The target is a nucleotidyltransferase domain-containing protein from Bacteria candidate phyla.

Target sequence: MAGKFSTEILDRVMAQERTQREQNRHKMLAAVFSALEKLSREISFEEAYIFGSLASPYLYFENSDIDIAFLGLKDEGFFQALAFLSRELEAEVDILQLESFARREKIMREGIKWKKKN

Starting minibinder sequence: RRMSKSRLLELFGNFVRREREEREERGEDPGDDEDEVAFLIRAYGRFARRQGLPPDPAAVEAYIDEILAAAR

The predicted pose of the binder on its target:
């Protein structure tokens, strides 16, 4: 016999929260794209990839980090990019440089790509 | 990482789903007197102990009240 009586209220609350969670994820994705566009006017890089929980449906929670991988970001610009993104997004941001990351293929295949327009 | 309210709800909901499935597998009938609120209060107590959080009864009821309010 199904346990229909025991969790109907909880199921409804969870569905509402999951919907709001996805709305928040899409809003942050848009904010990241805007921040990367602004950053690209000041620091040179070729491409960026959003990965981790922000790139995964339903996995972006209010305390999640924002994970961004760069192609072409030089060491000299690393701290400036991190500081700008952290401040602009008002969130914890982790960045890495794809050139030195052994598992970059997965990020480039599965991440959400941002590329500066030609 | 510190647990957000959303993450807590997800974990508690998964815990409740698992317990509901286990009761069903054991062939346990819900009693006529058991309602969702009473079940959730007891389930949260078990969940909190599993998380290493000894539950204060008032805090348990307050959390369940928050869930009920969100459902409206």

All structures and effects on binding described here were computed rather than measured.

## Candidate 1: F12M

In the starting design, which served as the first reference, binder F12 in helix 1 packed against target L10. Under F12M, predicted binding was worse, and the substitution was dropped. The variant could not be placed on the target with confidence. Methionine is also hydrophobic, so the rigid, broad ring of phenylalanine may have been what mattered.

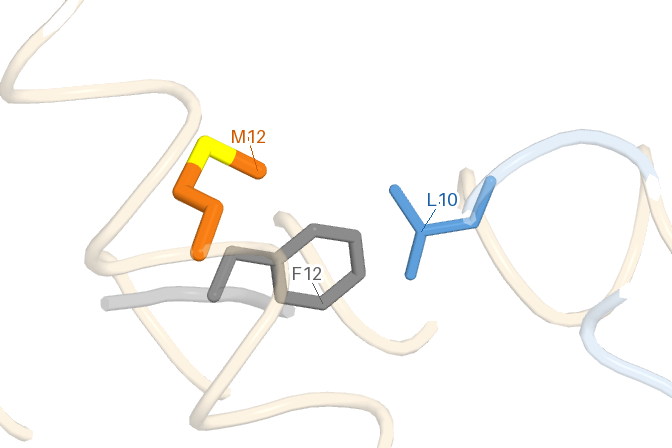
F12M beside target L10, with the old side chain in gray, the new one in orange and the target in blue. In every panel, a dashed line is a polar contact in that particular model; the discussion ignores those that don't recur across predictions.

## Candidate 2: S4I

Binder S4, in the loop just before helix 1, rested against target E62. Once S4I was in the sequence, predicted affinity was far lower, so serine stayed. No reliable bound arrangement emerged. A serine in this position can cap the start of a helix, which isoleucine cannot do, and a branched hydrocarbon is probably a poor neighbor for glutamate.

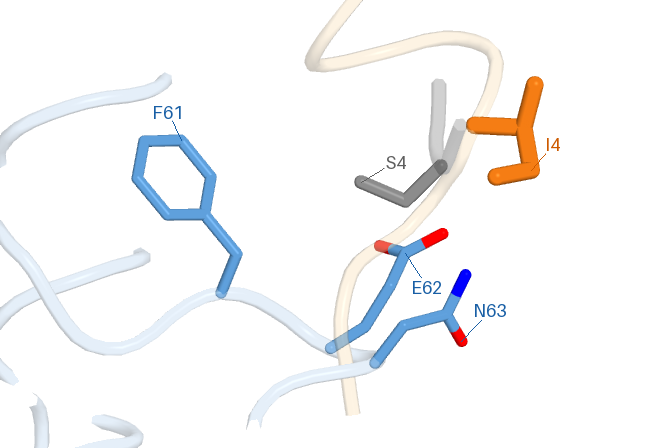
S4I laid onto the reference pose, with target F61, E62 and N63.

## Candidate 3: I67W

Binder I67 in helix 3 made a hydrophobic contact with target V13. Basically, I67W pushed predicted binding downward, and it was not kept. The variant's position on the target was uncertain, leaving no new contacts to interpret. The large indole ring may simply have needed more room than this spot offered.

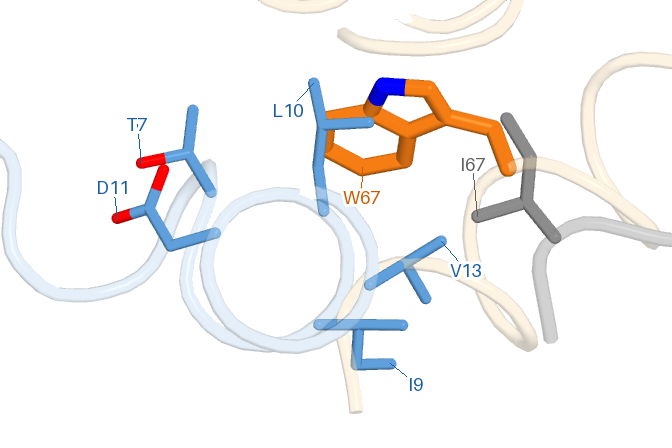
I67W superimposed on the reference pose, near target T7, I9, L10, D11 and V13.

## Candidate 4: D29V

Binder D29, in the loop between helices 1 and 2, had no consistent contact with the target. Under D29V, modelled binding was better, and this candidate became the reference.

The valine only grazed target F5, but other contacts shifted. Binder E28 now packed on F5 and binder R17 formed a salt bridge with target D11, while binder I67 lost touch with target V13. The benefit was probably indirect: removing a charge from this acidic loop may have helped it settle against F5.

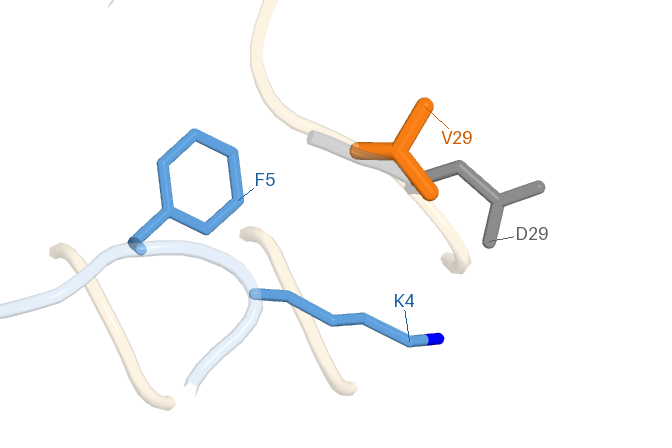
D29V with target K4 and F5.

## Candidate 5: F39D

Binder F39 in helix 2 lay against target F5, pairing two aromatic side chains. With F39D in the sequence, expected affinity was far lower, and the reference stood. The prediction gave no trustworthy complex. Aspartate likely removed a hydrophobic surface and put a charge where it would be costly to shield from water.

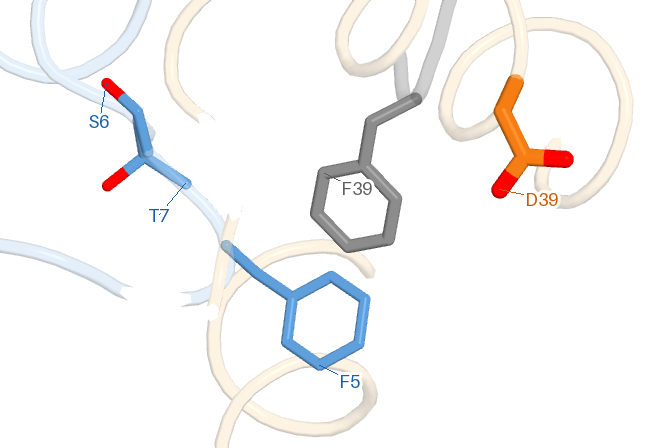
F39D laid onto the reference pose, with target F5, S6 and T7.

## Candidate 6: E36S

Binder E36 in helix 2 packed along target S6, T7, E8 and I9, hydrogen bonding to S6 and to the backbone of E8, I9 and L10. E36S pushed predicted binding sharply downward and was discarded.

No dependable pose remained. Target E8 begins a helix, and the first turn of a helix exposes backbone NH groups that need acceptors. The glutamate carboxylate appeared to cap that turn, a job for which serine is probably too short, and lacks the charge.

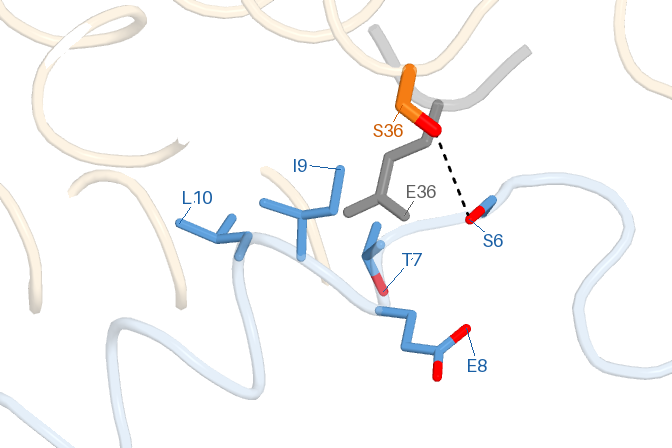
E36S with target S6, T7, E8, I9 and L10.

## Candidate 7: A71L

Binder A71, near the end of helix 3, used its backbone to hydrogen bond with target R12. Under A71L, computed binding was worse, so alanine was retained. Leucine packed against target I9, R12 and V13, but the hydrogen bond was gone. Its bulk may have shifted the helix end, showing how added packing can come at a net cost.

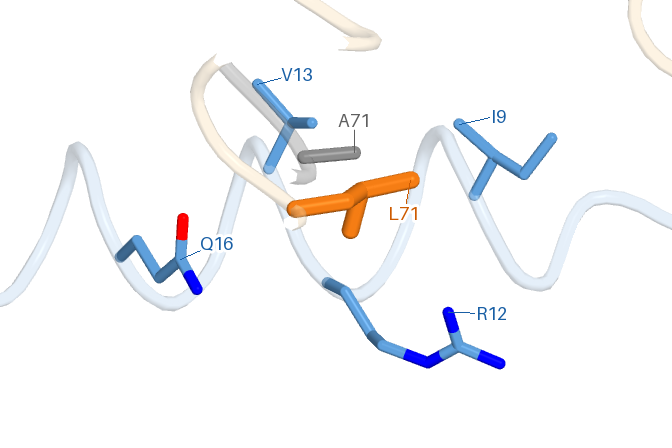
A71L among target I9, R12, V13 and Q16.

## Candidate 8: L9V

Binder L9 in helix 1 packed against V13, M14 and E17 on the target helix. Once L9V was introduced, predicted affinity fell steeply, and leucine stayed. The variant had no well-defined placement. Valine is shorter, branches next to the backbone and is less favorable in helices, so it may have both underfilled the site and unsettled helix 1.

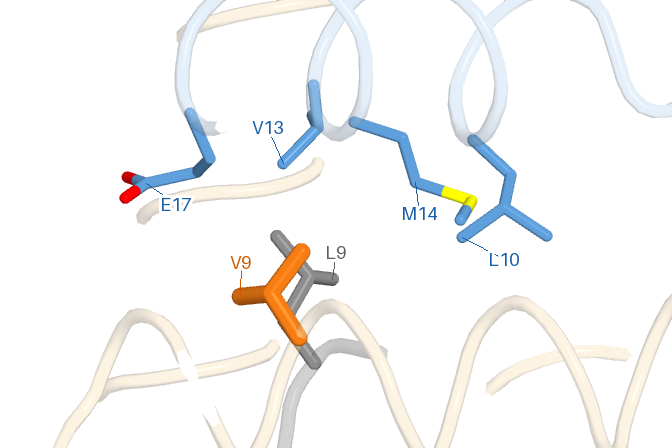
L9V facing target L10, V13, M14 and E17.

## Candidate 9: R17Y

Binder R17 in helix 1 formed a salt bridge with target D11 and touched target M14. Basically, R17Y pushed predicted binding upward, and the reference now carried D29V/R17Y.

Tyrosine packed on target T7 and L10 and hydrogen bonded to D11, while binder E10 gained contact with target F61. The new side chain seemed to suit a mixed surface, covering nonpolar atoms with its ring while still offering the aspartate a polar partner.

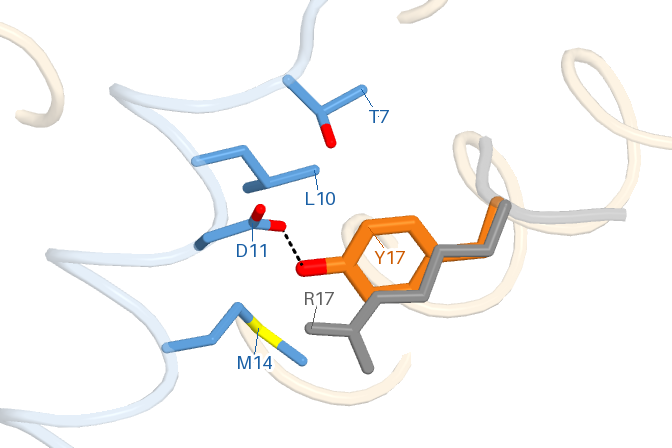
R17Y with target T7, L10, D11 and M14.

## Candidate 10: R23Y

Binder R23, late in helix 1, packed on target F5. Under R23Y, binding was predicted to be worse, and the reference was unchanged.

Tyrosine made no lasting target contact. Binder E24 and E28 also left F5, with E24 losing its hydrogen bond to the F5 backbone, although binder S4 picked up target E62. Arginine may have helped organize the acidic residues around it as well as touching F5.

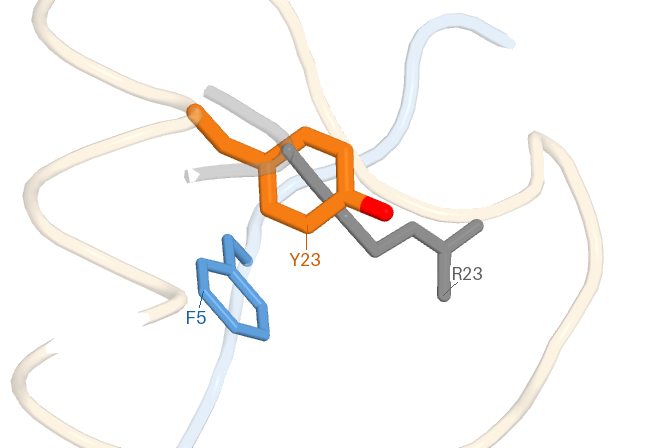
R23Y near target F5.

## Candidate 11: R20D

Binder R20 in helix 1 packed on target F5 and T7 and hydrogen bonded to T7. Once R20D was in place, modelled affinity was much lower, so it was set aside.

Aspartate still touched F5 but no longer reached T7. Binder E24 lost its bond to the F5 backbone and binder L40 left target L10. Binder S4 met target E62 and binder E10 moved away from the like charge of target E17, evidently without compensating. Arginine's reach and positive charge probably suited this spot near acidic target D11.

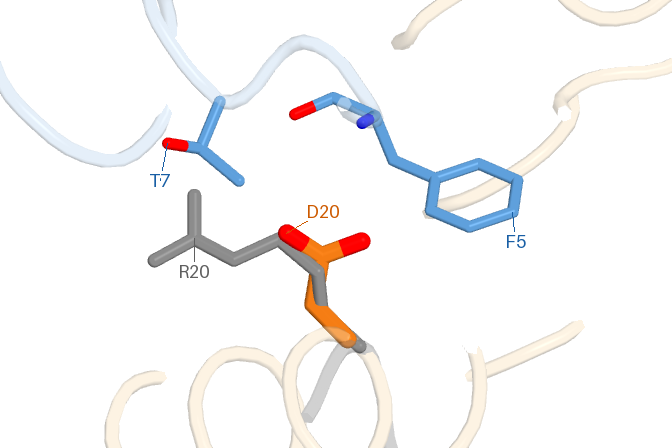
R20D with target F5 and T7.

## Candidate 12: E10V

Binder E10 in helix 1 formed salt bridges with target R18 and R21 and packed on target F61, but also sat close to negatively charged target E17. E10V moved predicted binding upward, making D29V/R17Y/E10V the reference.

Valine kept only the F61 contact. Relief from repulsion, together with a nonpolar partner for the ring, apparently outweighed both salt bridges. Exposed ion pairs often contribute little, because water solvates the separated charges well.

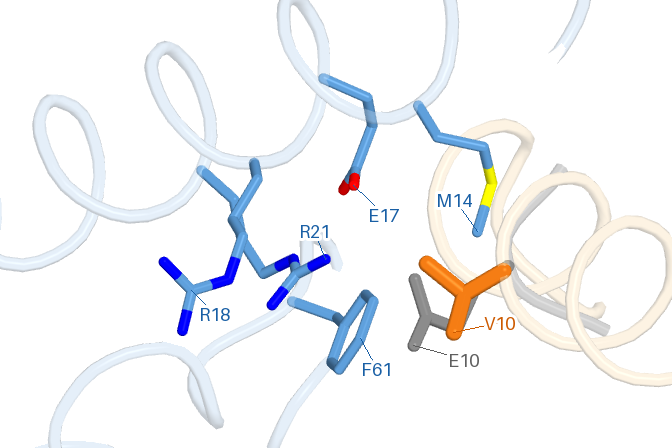
E10V with target M14, E17, R18, R21 and F61.

## Candidate 13: L68V

Binder L68 in helix 3 packed on target I9. Under L68V, expected binding was essentially unaffected, and the reference kept leucine. Valine still reached I9, and binder I67 regained target V13. This contact seemed to tolerate a shorter hydrophobic residue, unlike the one at binder position 9.

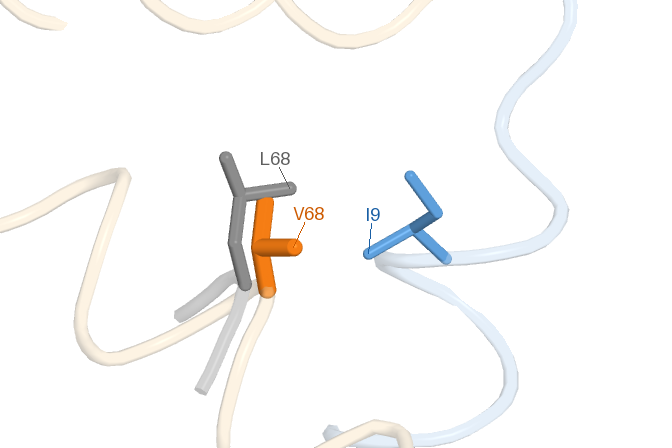
L68V against target I9.

## Candidate 14: R23L

In the reference, binder R23 in helix 1 still leaned on target F5. Once R23L was in the sequence, predicted affinity was lower, and arginine stayed.

Leucine preserved the F5 contact, yet binder E24 lost its bond to the F5 backbone, binder E28 left F5, and binder E36 lost its bond to target S6. Both tyrosine and leucine had thus disturbed E24 and E28, suggesting that arginine supported its neighbors in a way that packing alone could not.

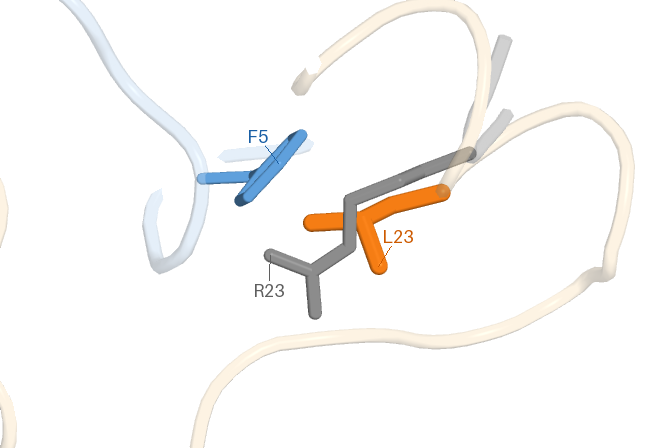
R23L beside target F5.

## Candidate 15: K5P

Binder K5, at the start of helix 1, had no persistent target contact in the reference. Basically, K5P left predicted binding about where it was, and it was not adopted. Proline packed on target E62 without evident benefit. It was probably tolerated because the first turn of a helix does not need the backbone NH that proline lacks.

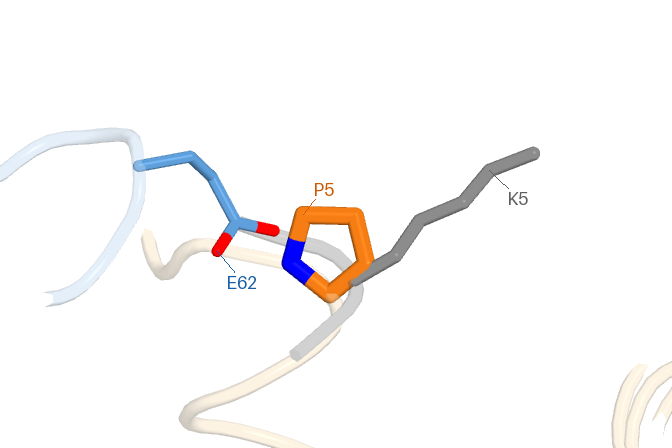
K5P next to target E62.

## Candidate 16: R7E

Binder R7 in helix 1 packed on target F61. Under R7E, computed binding was about the same, so the reference remained. Glutamate kept the F61 contact and added a hydrogen bond to target N63. The tolerance of a charge reversal suggested that the aliphatic stem, which both residues share, mattered more than the tip.

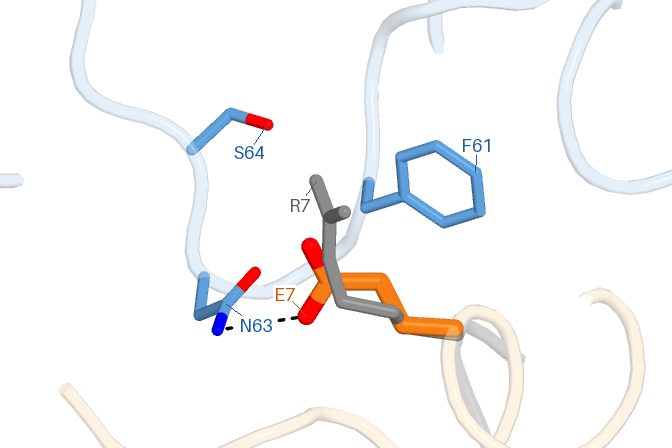
R7E with target F61, N63 and S64.

## Candidate 17: E36R

Binder E36 in helix 2 still lay along target S6 through I9, bonding to S6 and the backbone of E8, I9 and L10. With E36R in place, predicted affinity was far lower, and glutamate was retained.

As with serine, no credible complex was found. Arginine has ample length, but it donates hydrogen bonds and brings a positive charge to the positive end of the helix dipole. Both substitutions pointed to a need for a well-placed acceptor.

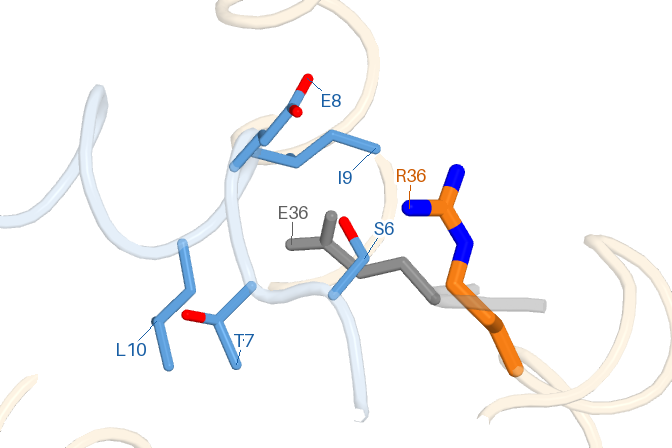
E36R overlaid on the reference pose, with target S6, T7, E8, I9 and L10.

## Candidate 18: V29Y

Binder V29, in the loop after helix 1, just brushed target F5. V29Y pushed modelled binding downward, and valine stayed.

Tyrosine reached target A2 and G3, but binder E24 and E28 stopped packing on F5, and binder E36 lost its bond to target S6. The large ring may have drawn the loop out of position. Of the three residues seen here, the small, uncharged one fared best.

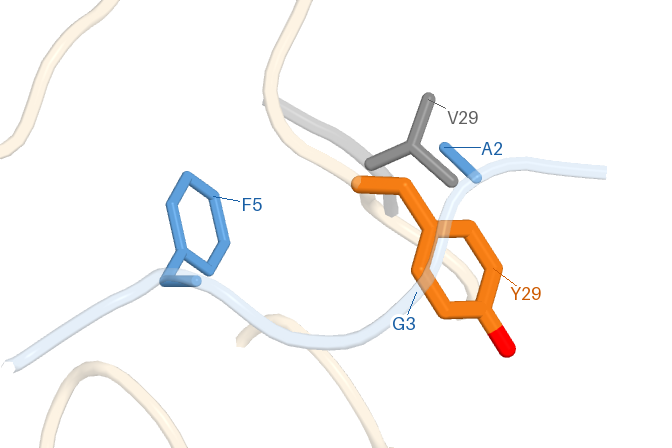
V29Y with target A2, G3 and F5.

## What the predictions favor

The best design overall carried E10V/R17Y/D29V. Its predicted binding was far better than that of the starting design, and its interface was modelled with confidence.

Final sequence: RRMSKSRLLVLFGNFVYREREEREERGEVPGDDEDEVAFLIRAYGRFARRQGLPPDPAAVEAYIDEILAAAR

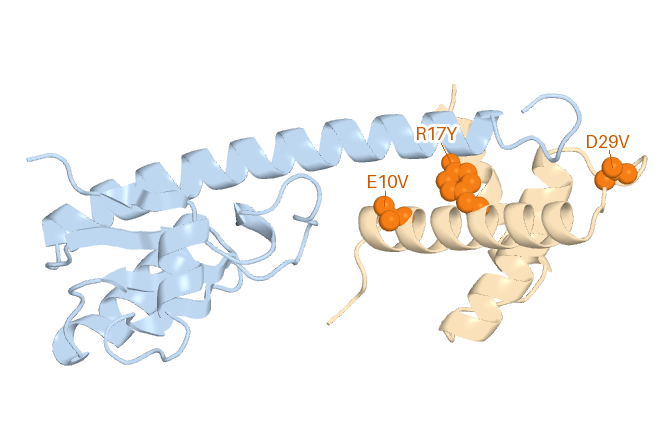
The final complex, with the target in pale blue, the binder in pale orange and the substituted side chains as orange spheres.

At the start of the target helix, the predictions favor glutamate at binder position 36, accepting hydrogen bonds from the backbone of E8, I9 and L10. Along that helix, they favor binder L9 against target V13 and M14, and binder Y17 covering target T7 and L10 while bonding to D11. Phenylalanine was preferred to methionine at binder position 12.

Around target F5 and T7, they favor an aromatic residue at binder position 39, arginines at 20 and 23, and a small, uncharged residue at 29. Near target F61 and E62, they favor nonpolar valine at binder position 10 and serine at 4. Binder R1 also paired with target D65 and E92, though its contribution was never tested.

Binder positions 5, 7 and 68 tolerated the substitutions tried. The things to avoid, by these predictions, are aspartate at binder positions 20 and 39, a negative charge beside target E17, a shorter side chain at binder position 9, extra bulk at 4, 29, 67 and 71, and loss of the carboxylate at 36.